Scientist: The target is a Sel1 repeat family protein from Alphaproteobacteria.

Target sequence: MMKKLLLGLTALTLWTAPAISAQEITECDRLASHGSDPDKIAPAVSESGMNKAAAQAACEAAVAKDPNNRRLRYQLGRAYFYDGKFDKALPHLEFAASAGGQQAQFVLGYIIDGGQGGVKKDLCKVEDLWVKSARQGRFAAQTSYPHHVVRGMFKGCRQQADNAEAQVFLDAAKKQAGDYYQKLLVSMLMEEFATYKAKK

Starting minibinder: MSDEEDREFLDEMKRRLDDDDLSEEDIVKAMARILDRFFNFFEDFEGKPKKSPSKLFREAAKLAESFLNKLKERRRRER

Predicted starting complex, target first:
């Protein structure tokens, strides 16, 4: 009698829980996705294949609609960066890196390491960014972090990782290395790091 | 640094390697210079030559491979 009506009302009450947001592929995704970004939802576009002006306009529109989406913020930052607009790129890359985006973490560290766009060099921030990125499996961070350790670039920083974890990064990078040049890069870095460890 | 300076470096290191005139430390230092001069860590070029490998980059890569082989050979003998 009334029991079927009460079960229906209970099901409607459970339906008030937040629905899982579906991610819509945007024009930003079509024009600015990076092959090494695990957040990507569309096929990758290389730097040489990017229409930088179209990518910027599409990603500006996408970010305006979804300003806290780390995927879109990284892609907008990337489109600005490849056009040499470093001042515009940095806030978006910083947001995406702070939100845990491994690709943005690597790229922001690279920009800071090089002082690009007149950004203040802060090698301890580079260490923090690259350790976080390498722990998530980013090949470029897994090679760049040990490279800088051996060169003393992080001297005086609060260590975010030790020599044992740097070795884990190199071992993971070796498994990821897909071609002759990547394998050669990792092999040279492993020899360099072995020599560095032996001198300590 | 110019391509001429890089070529002079690679030629000298190859000569010293062939003459067995490099310590393990010398080999590691030379590989470190090859790493820093010729290899790209950035996202679209990770460990790869830029657009296409120059002759100089291919020579550097071959020399680096020869260095790695020399280190392996010496360590085999020390056992």
């Amino acid at each position: 009698m009334m029991k079927k009506l009460l079960l229906g009302l209970t099901a409607l009450t459970l339906w008030t829980a937040p629905a899982i947001s579906a991610q819509e592929i945007t024009e930003c995704d079509r024009l600015a996705s990076h092959g090494s970004d695990p957040d990507k939802i569309a096929p990758a576009v290389s730097e040489s294949g990017m229409n930088k002006a179209a990518a910027q306009a599409a990603c500006e529109a996408a970010v305006a609609k979804d300003p806290n989406n780390r995927r879109l913020r990284y892609q907008l930052g990337r489109a600005y960066f490849y056009d040499g607009k470093f001042d515009k790129a940095l806030p978006h890359l910083e947001f995406a890196a702070s939100a845990g985006g491994q690709q943005a973490q690597f790229v922001l560290g690279y920009i800071i390491d090089g002082g690009q766009g007149g950004v203040k060099k802060d090698l301890c921030k580079v260490e923090d960014l690259w350790v976080k990125s390498a722990r998530q499996g980013r090949f470029a961070a897994q090679t760049s972090y040990p490279h800088h350790v051996v060169r003393g670039m992080f001297k005086g920083c609060r260590q975010q990782a030790d020599n044992a974890e740097a070795q884990v990064f190199l071992d993971a990078a070796k498994k990821q290395a897909g071609d002759y040049y990547q394998k050669l890069l990792v092999s040279m870095l492993m020899e360099e790091f072995a020599t560095y460890k032996a001198k300590k | 640094m110019s391509d001429e300076e890089d070529r002079e470096f690679l030629d000298e290191m190859k000569r010293r390697l062939d003459d067995d005139d490099l310590s393990e430390e010398d080999i590691v230092k030379a590989m470190a210079r090859i790493l820093d001069r010729f290899f790209n860590f950035f996202e679209d070029f990770e460990g790869k030559p830029k657009k296409s490998p120059s002759k100089l980059f291919r020579e550097a890569a071959k020399l680096a491979e020869s260095f790695l082989n020399k280190l392996k050979e010496r360590r085999r003998r020390e056992r």

Colleague: Every structure and binding effect we discuss is predicted by computation, not measured.

Scientist: What happens with methionine in place of the binder's Leu35 and Phe57, and leucine in place of Glu65?

Colleague: The variant ranks about level, so the starting design stays as the parent. Met35, in helix 2, keeps leucine's nonpolar contact with the target's Met188 and Leu189. In helix 3, Met57 still meets target Tyr181, while Leu65 trades a hydrogen bond to target Tyr180 for contact with Leu184.

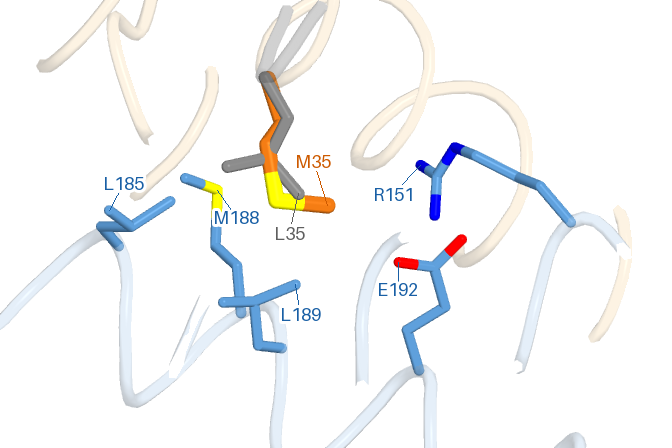
Methionine in place of Leu35 near target Leu185, Met188 and Leu189, with the old side chain gray, the new orange and target residues blue. In every panel, a dashed line is a polar contact in that particular model; the text follows the consensus of the predictions, so the two can differ.

Scientist: And serine in place of Ala32, aspartate in place of Pro49 and lysine in place of Arg58?

Colleague: This ranks higher and becomes the parent. Ala32, in helix 2, only grazes the target's Arg151 and Glu192; serine hydrogen-bonds to Glu192 and makes a backbone hydrogen bond with Arg151. A small polar residue plausibly suits that charged pair. But Asp49, in the loop, loses proline's contact with target Tyr181, Lys58 stays marginal and the binder shifts, so the credit is uncertain.

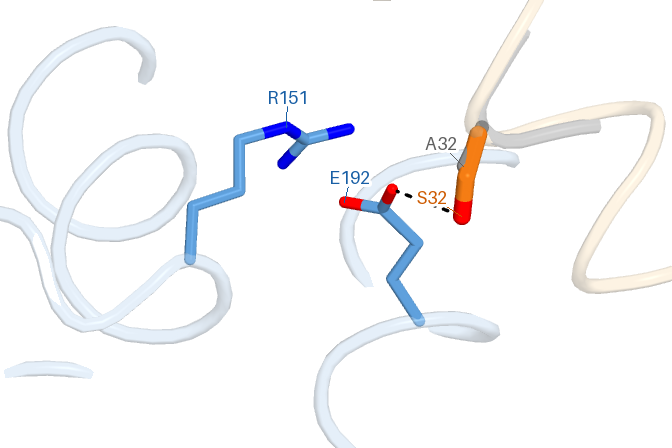
Serine in place of Ala32, with target Arg151 and Glu192.

Scientist: What about glutamine in place of both Glu25 and Asp36, with leucine in place of Lys50?

Colleague: It ranks lower. The binder loses salt bridges from Asp36 in helix 2 to target Arg151, and from Lys50 in the loop to target Asp179. Neutral side chains cannot replace those charge pairs, which may explain the drop. Glu25 has little contact to lose.

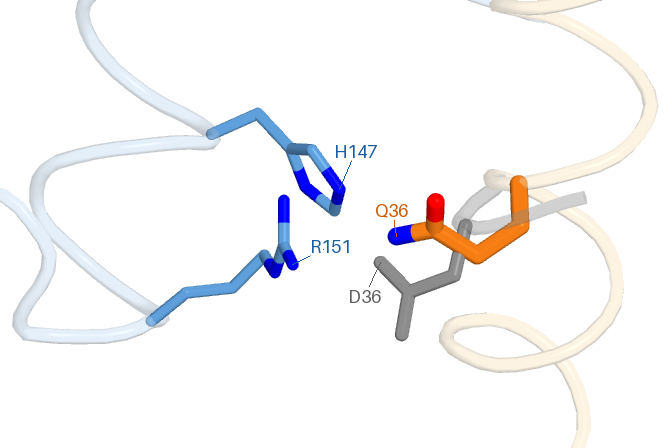
Glutamine in place of Asp36, with target His147 and Arg151.

Scientist: Suppose we put phenylalanine in place of Lys50, glutamate in place of Lys62 and tyrosine in place of Ala64?

Colleague: That ranks far lower. The bridge to target Asp179 goes again, and Glu62 makes no lasting contact. Tyr64, in helix 3, touches target Met188 just as alanine does, but the binder moves and its Met31 loses that methionine. I suspect the ring is too bulky there.

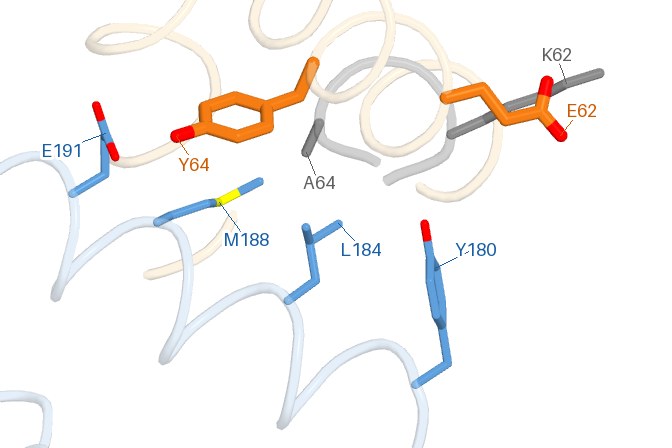
Tyrosine in place of Ala64 and glutamate in place of Lys62, with target Tyr180, Leu184, Met188 and Glu191.

Scientist: How about phenylalanine in place of Met31, lysine in place of Ser32 and isoleucine in place of Ala61?

Colleague: The parent ranks higher than this variant. Lys32 gives up serine's hydrogen bonds and brings a positive charge beside the target's Arg151, probably an unfavorable pairing. Phe31 keeps methionine's partners, and Ile61, in helix 3, extends from target Tyr181 to Tyr180 and Leu184, without rescuing the combination.

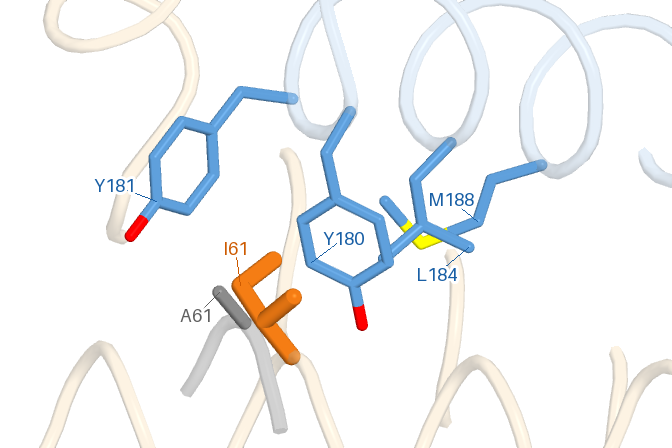
Isoleucine in place of Ala61, with target Tyr180, Tyr181, Leu184 and Met188.

Scientist: And arginine in place of Ser32, isoleucine in place of Glu46 and tyrosine in place of Phe57?

Colleague: This one ranks lower. Arg32 likewise swaps hydrogen bonds for a like charge next to target Arg151. Ile46, late in helix 2, keeps little of glutamate's contact with target Tyr82, while Tyr57 preserves the contact with Tyr181.

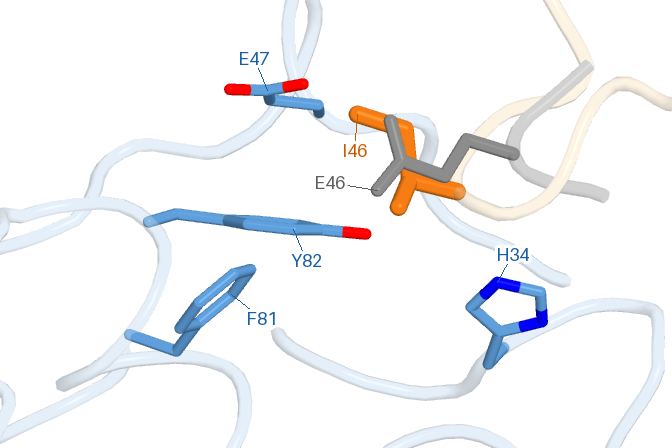
Isoleucine in place of Glu46, with target His34, Glu47, Phe81 and Tyr82.

Scientist: What comes of asparagine in place of Phe39 and leucine in place of both Phe42 and Phe45?

Colleague: A lower rank. In the parent, these helix 2 rings cover much of the target: Phe39 lies against Thr143, Ser144, His147, Leu185 and Leu189, Phe42 against Tyr181, Leu184, Leu185 and Met188, and Phe45 against Phe106 and Tyr110. The smaller replacements give up those contacts, though Leu45 gains a backbone hydrogen bond with target His34. Less buried nonpolar surface is the likely cost.

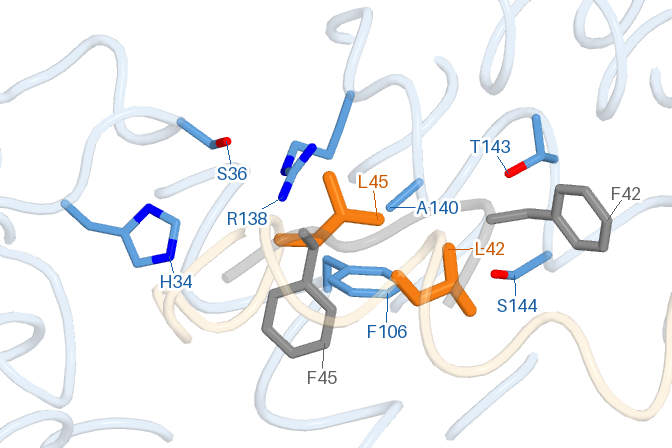
Leucine in place of Phe42 and Phe45, with target His34, Phe106, Thr143 and Ser144.

Scientist: Then histidine in place of Val28, isoleucine in place of Leu35 and glutamine in place of Glu43?

Colleague: The ranking is essentially unchanged, and the parent stays. All lie in helix 2. His28 adds hydrogen bonds to the target's Glu191 and Thr195, Ile35 retains its Met188 and Leu189, and Gln43 lets go of its Ala140 and Leu185. Gains and losses may cancel.

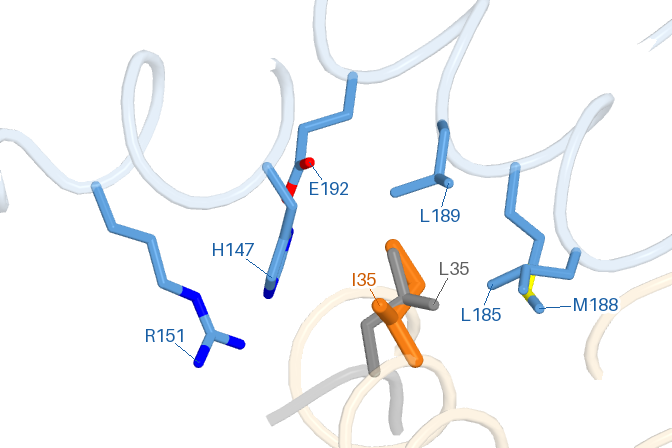
Isoleucine in place of Leu35, with target His147, Met188 and Leu189.

Scientist: What if isoleucine in place of Leu35 comes with leucine in place of Phe45 and tyrosine in place of Lys48?

Colleague: It ranks alongside the parent and is not carried forward. Ile35 again fills leucine's role. At the end of helix 2, Tyr48 exchanges a salt bridge with target Glu47 for contact with Gly35 and Ala44 in a target loop. Leu45 loses target Phe106 and Tyr110, so that ring looks dispensable, at least in this company.

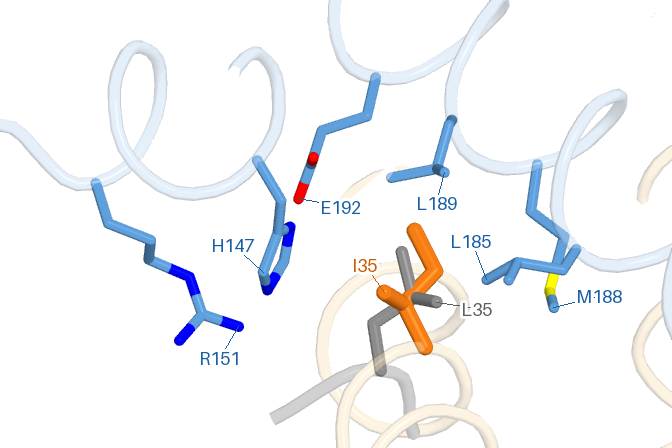
Isoleucine in place of Leu35, with target His147, Met188, Leu189 and Glu192.

Scientist: How does the binder fare with tyrosine in place of Phe39, aspartate in place of Phe57 and phenylalanine in place of Leu68?

Colleague: It ranks much lower. Tyr39 hydrogen-bonds to the target's Ser144 but leaves its Leu185 and Leu189, and Asp57 loses its Tyr181. Phe68, in helix 3, broadens leucine's contact around target Ser187 and Met188. Adding polarity at 39 and 57, both nonpolar contacts, seems the likelier problem.

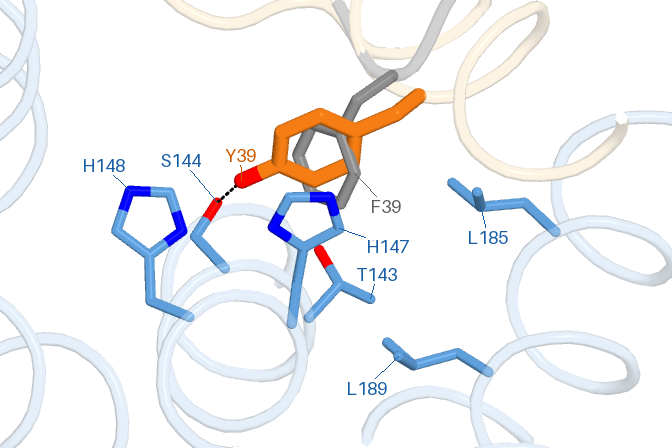
Tyrosine in place of Phe39, with target Ser144, His147, Leu185 and Leu189.

Scientist: And methionine in place of Ser32, arginine in place of Glu46 and tryptophan in place of Phe57?

Colleague: Lower in rank than the parent. Met32 touches target Met188 and Glu192 without serine's hydrogen bonds, so charge repulsion cannot explain every setback involving this position. Arg46 leaves target Tyr82 for a hydrogen bond to Ser144, and Trp57, despite its larger ring, fails to hold Tyr181.

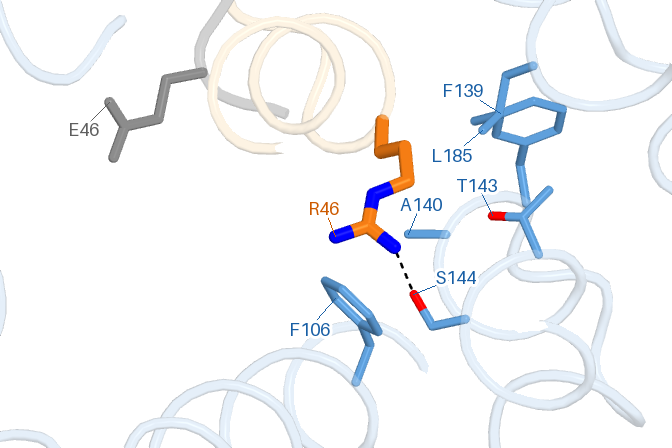
Arginine in place of Glu46, with target Ala140, Thr143 and Ser144, and the old binder overlaid on the new pose.

Scientist: What about alanine in place of Leu35, asparagine in place of Asp36 and leucine in place of Ala64?

Colleague: The variant falls far lower in rank. Ala35 still reaches the target's Met188 but no longer its Leu189 or Glu192. Asn36 hydrogen-bonds to target His147 but forfeits the Arg151 salt bridge. Leu64 adds target Leu184, yet both enlargements of Ala64 accompany large drops, suggesting limited room. Any of these could contribute.

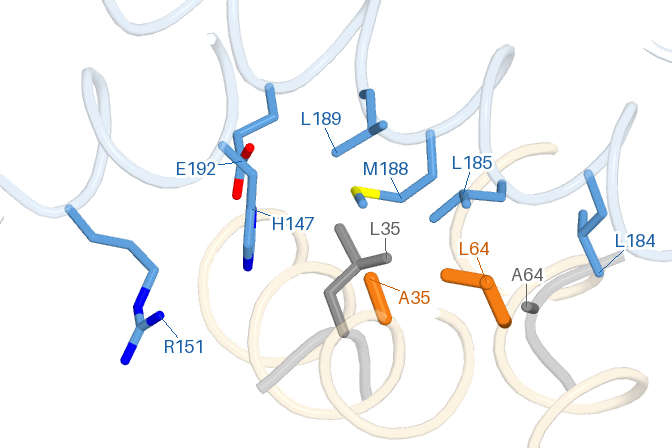
Alanine in place of Leu35 and leucine in place of Ala64, with target Leu184, Met188, Leu189 and Glu192.

Scientist: And methionine in place of Glu43, valine in place of Gly47 and tyrosine in place of Leu68?

Colleague: It ranks higher, and all three replacements pass into the new parent. Met43 keeps the target's Ala140 and trades its Leu185 for Phe106 and Tyr110. Late in helix 2, where glycine has no stable contact, Val47 nestles against target Phe81, Phe106 and Tyr110, with backbone hydrogen bonds to His34 and Tyr82. Tyr68 adds target Glu191. Covering the aromatic patch with nonpolar side chains plausibly helps, though the binder also shifts, bringing its Phe38 onto target Tyr181, Leu184 and Leu185.

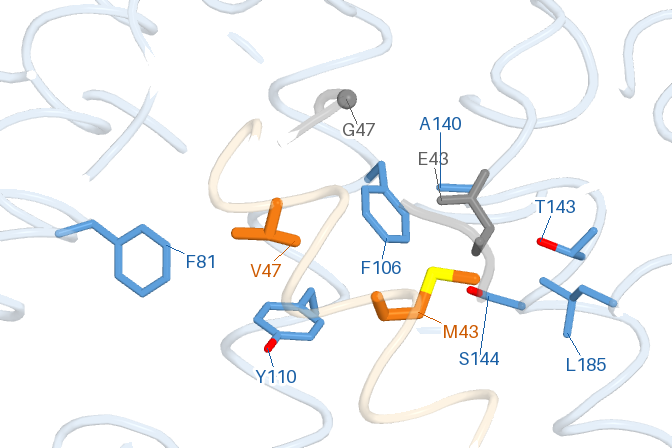
Methionine in place of Glu43 and valine in place of Gly47, with target Phe81, Phe106, Tyr110 and Ala140, and the old binder overlaid on the new pose.

Scientist: What happens with glutamine in place of Asp44 and lysine in place of both Glu46 and Pro53?

Colleague: That variant ranks far lower. In this parent, Glu46 has a salt bridge to target Arg138 and a backbone hydrogen bond with His34; lysine keeps neither. Lys53, in the loop, loses proline's contact with target Tyr181. Gln44 finds a hydrogen bond to target Asp179, but the binder moves and Phe38 slips off Tyr181 and Leu184.

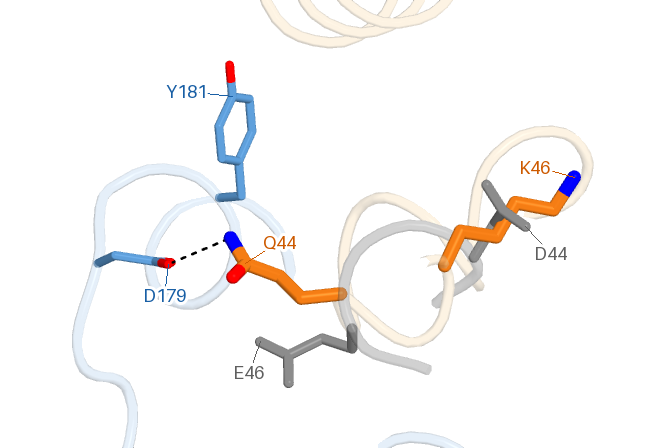
Lysine in place of Glu46 and glutamine in place of Asp44, with target Asp179 and Tyr181, and the old binder overlaid on the new pose.

Scientist: And histidine in place of Glu46, arginine in place of Lys50 and tyrosine in place of Phe57?

Colleague: It ranks about the same, so the parent stands. His46 loses the bridge to target Arg138 but keeps the backbone bond with His34. Where Lys50 only brushes target Ser46, arginine forms a salt bridge with Glu47, perhaps compensating. Tyr57 still meets target Tyr181. The Arg138 bridge therefore seems replaceable.

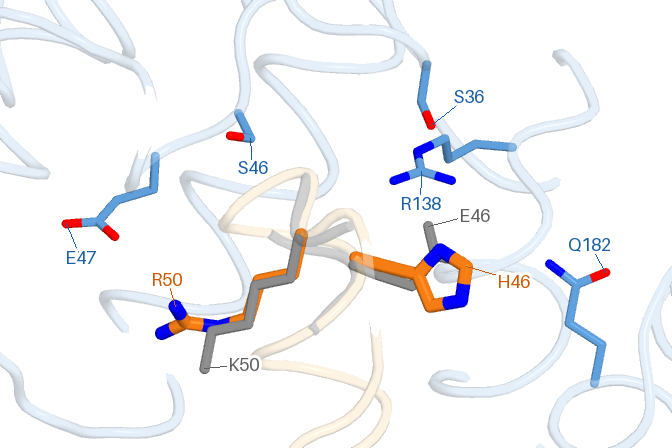
Histidine in place of Glu46 and arginine in place of Lys50, with target Ser46, Glu47 and Arg138.

Scientist: Which design is best overall?

Colleague: The current parent, which ranks higher than the start and has a confidently predicted interface. It carries Ser32, Met43, Val47, Asp49, Lys58 and Tyr68.

Final sequence: MSDEEDREFLDEMKRRLDDDDLSEEDIVKAMSRILDRFFNFFMDFEVKDKKSPSKLFKEAAKLAESFYNKLKERRRRER

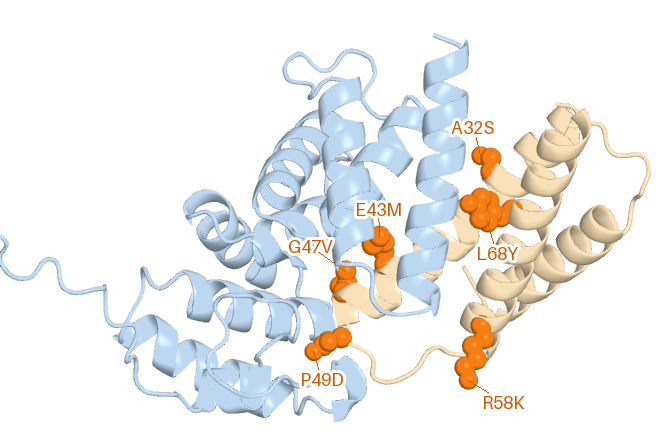
The final complex, with the target pale blue, the binder pale orange and side chains that differ from the start as orange spheres.

Scientist: So what does this target want from a binder?

Colleague: Since the replacements come in groups, preferences at single positions are inferences. The predictions favor a nonpolar face on helix 2: leucine or similar at 35 against the target's Met188, phenylalanines at 38, 39 and 42 around its Leu185, and Met43 and Val47 on its Phe106 and Tyr110. Beside target Arg151, they favor a small polar residue at 32 and aspartate at 36. In helix 3, they favor alanine at 64, tyrosine at 68 by target Met188 and Glu191, and phenylalanine, tyrosine or methionine at 57 against Tyr181.

They disfavor long or positive side chains at 32, shrinking 35 to alanine, neutralizing 36, polar groups at 39, lysine or arginine at 46, aspartate or tryptophan at 57, and bulk at 64.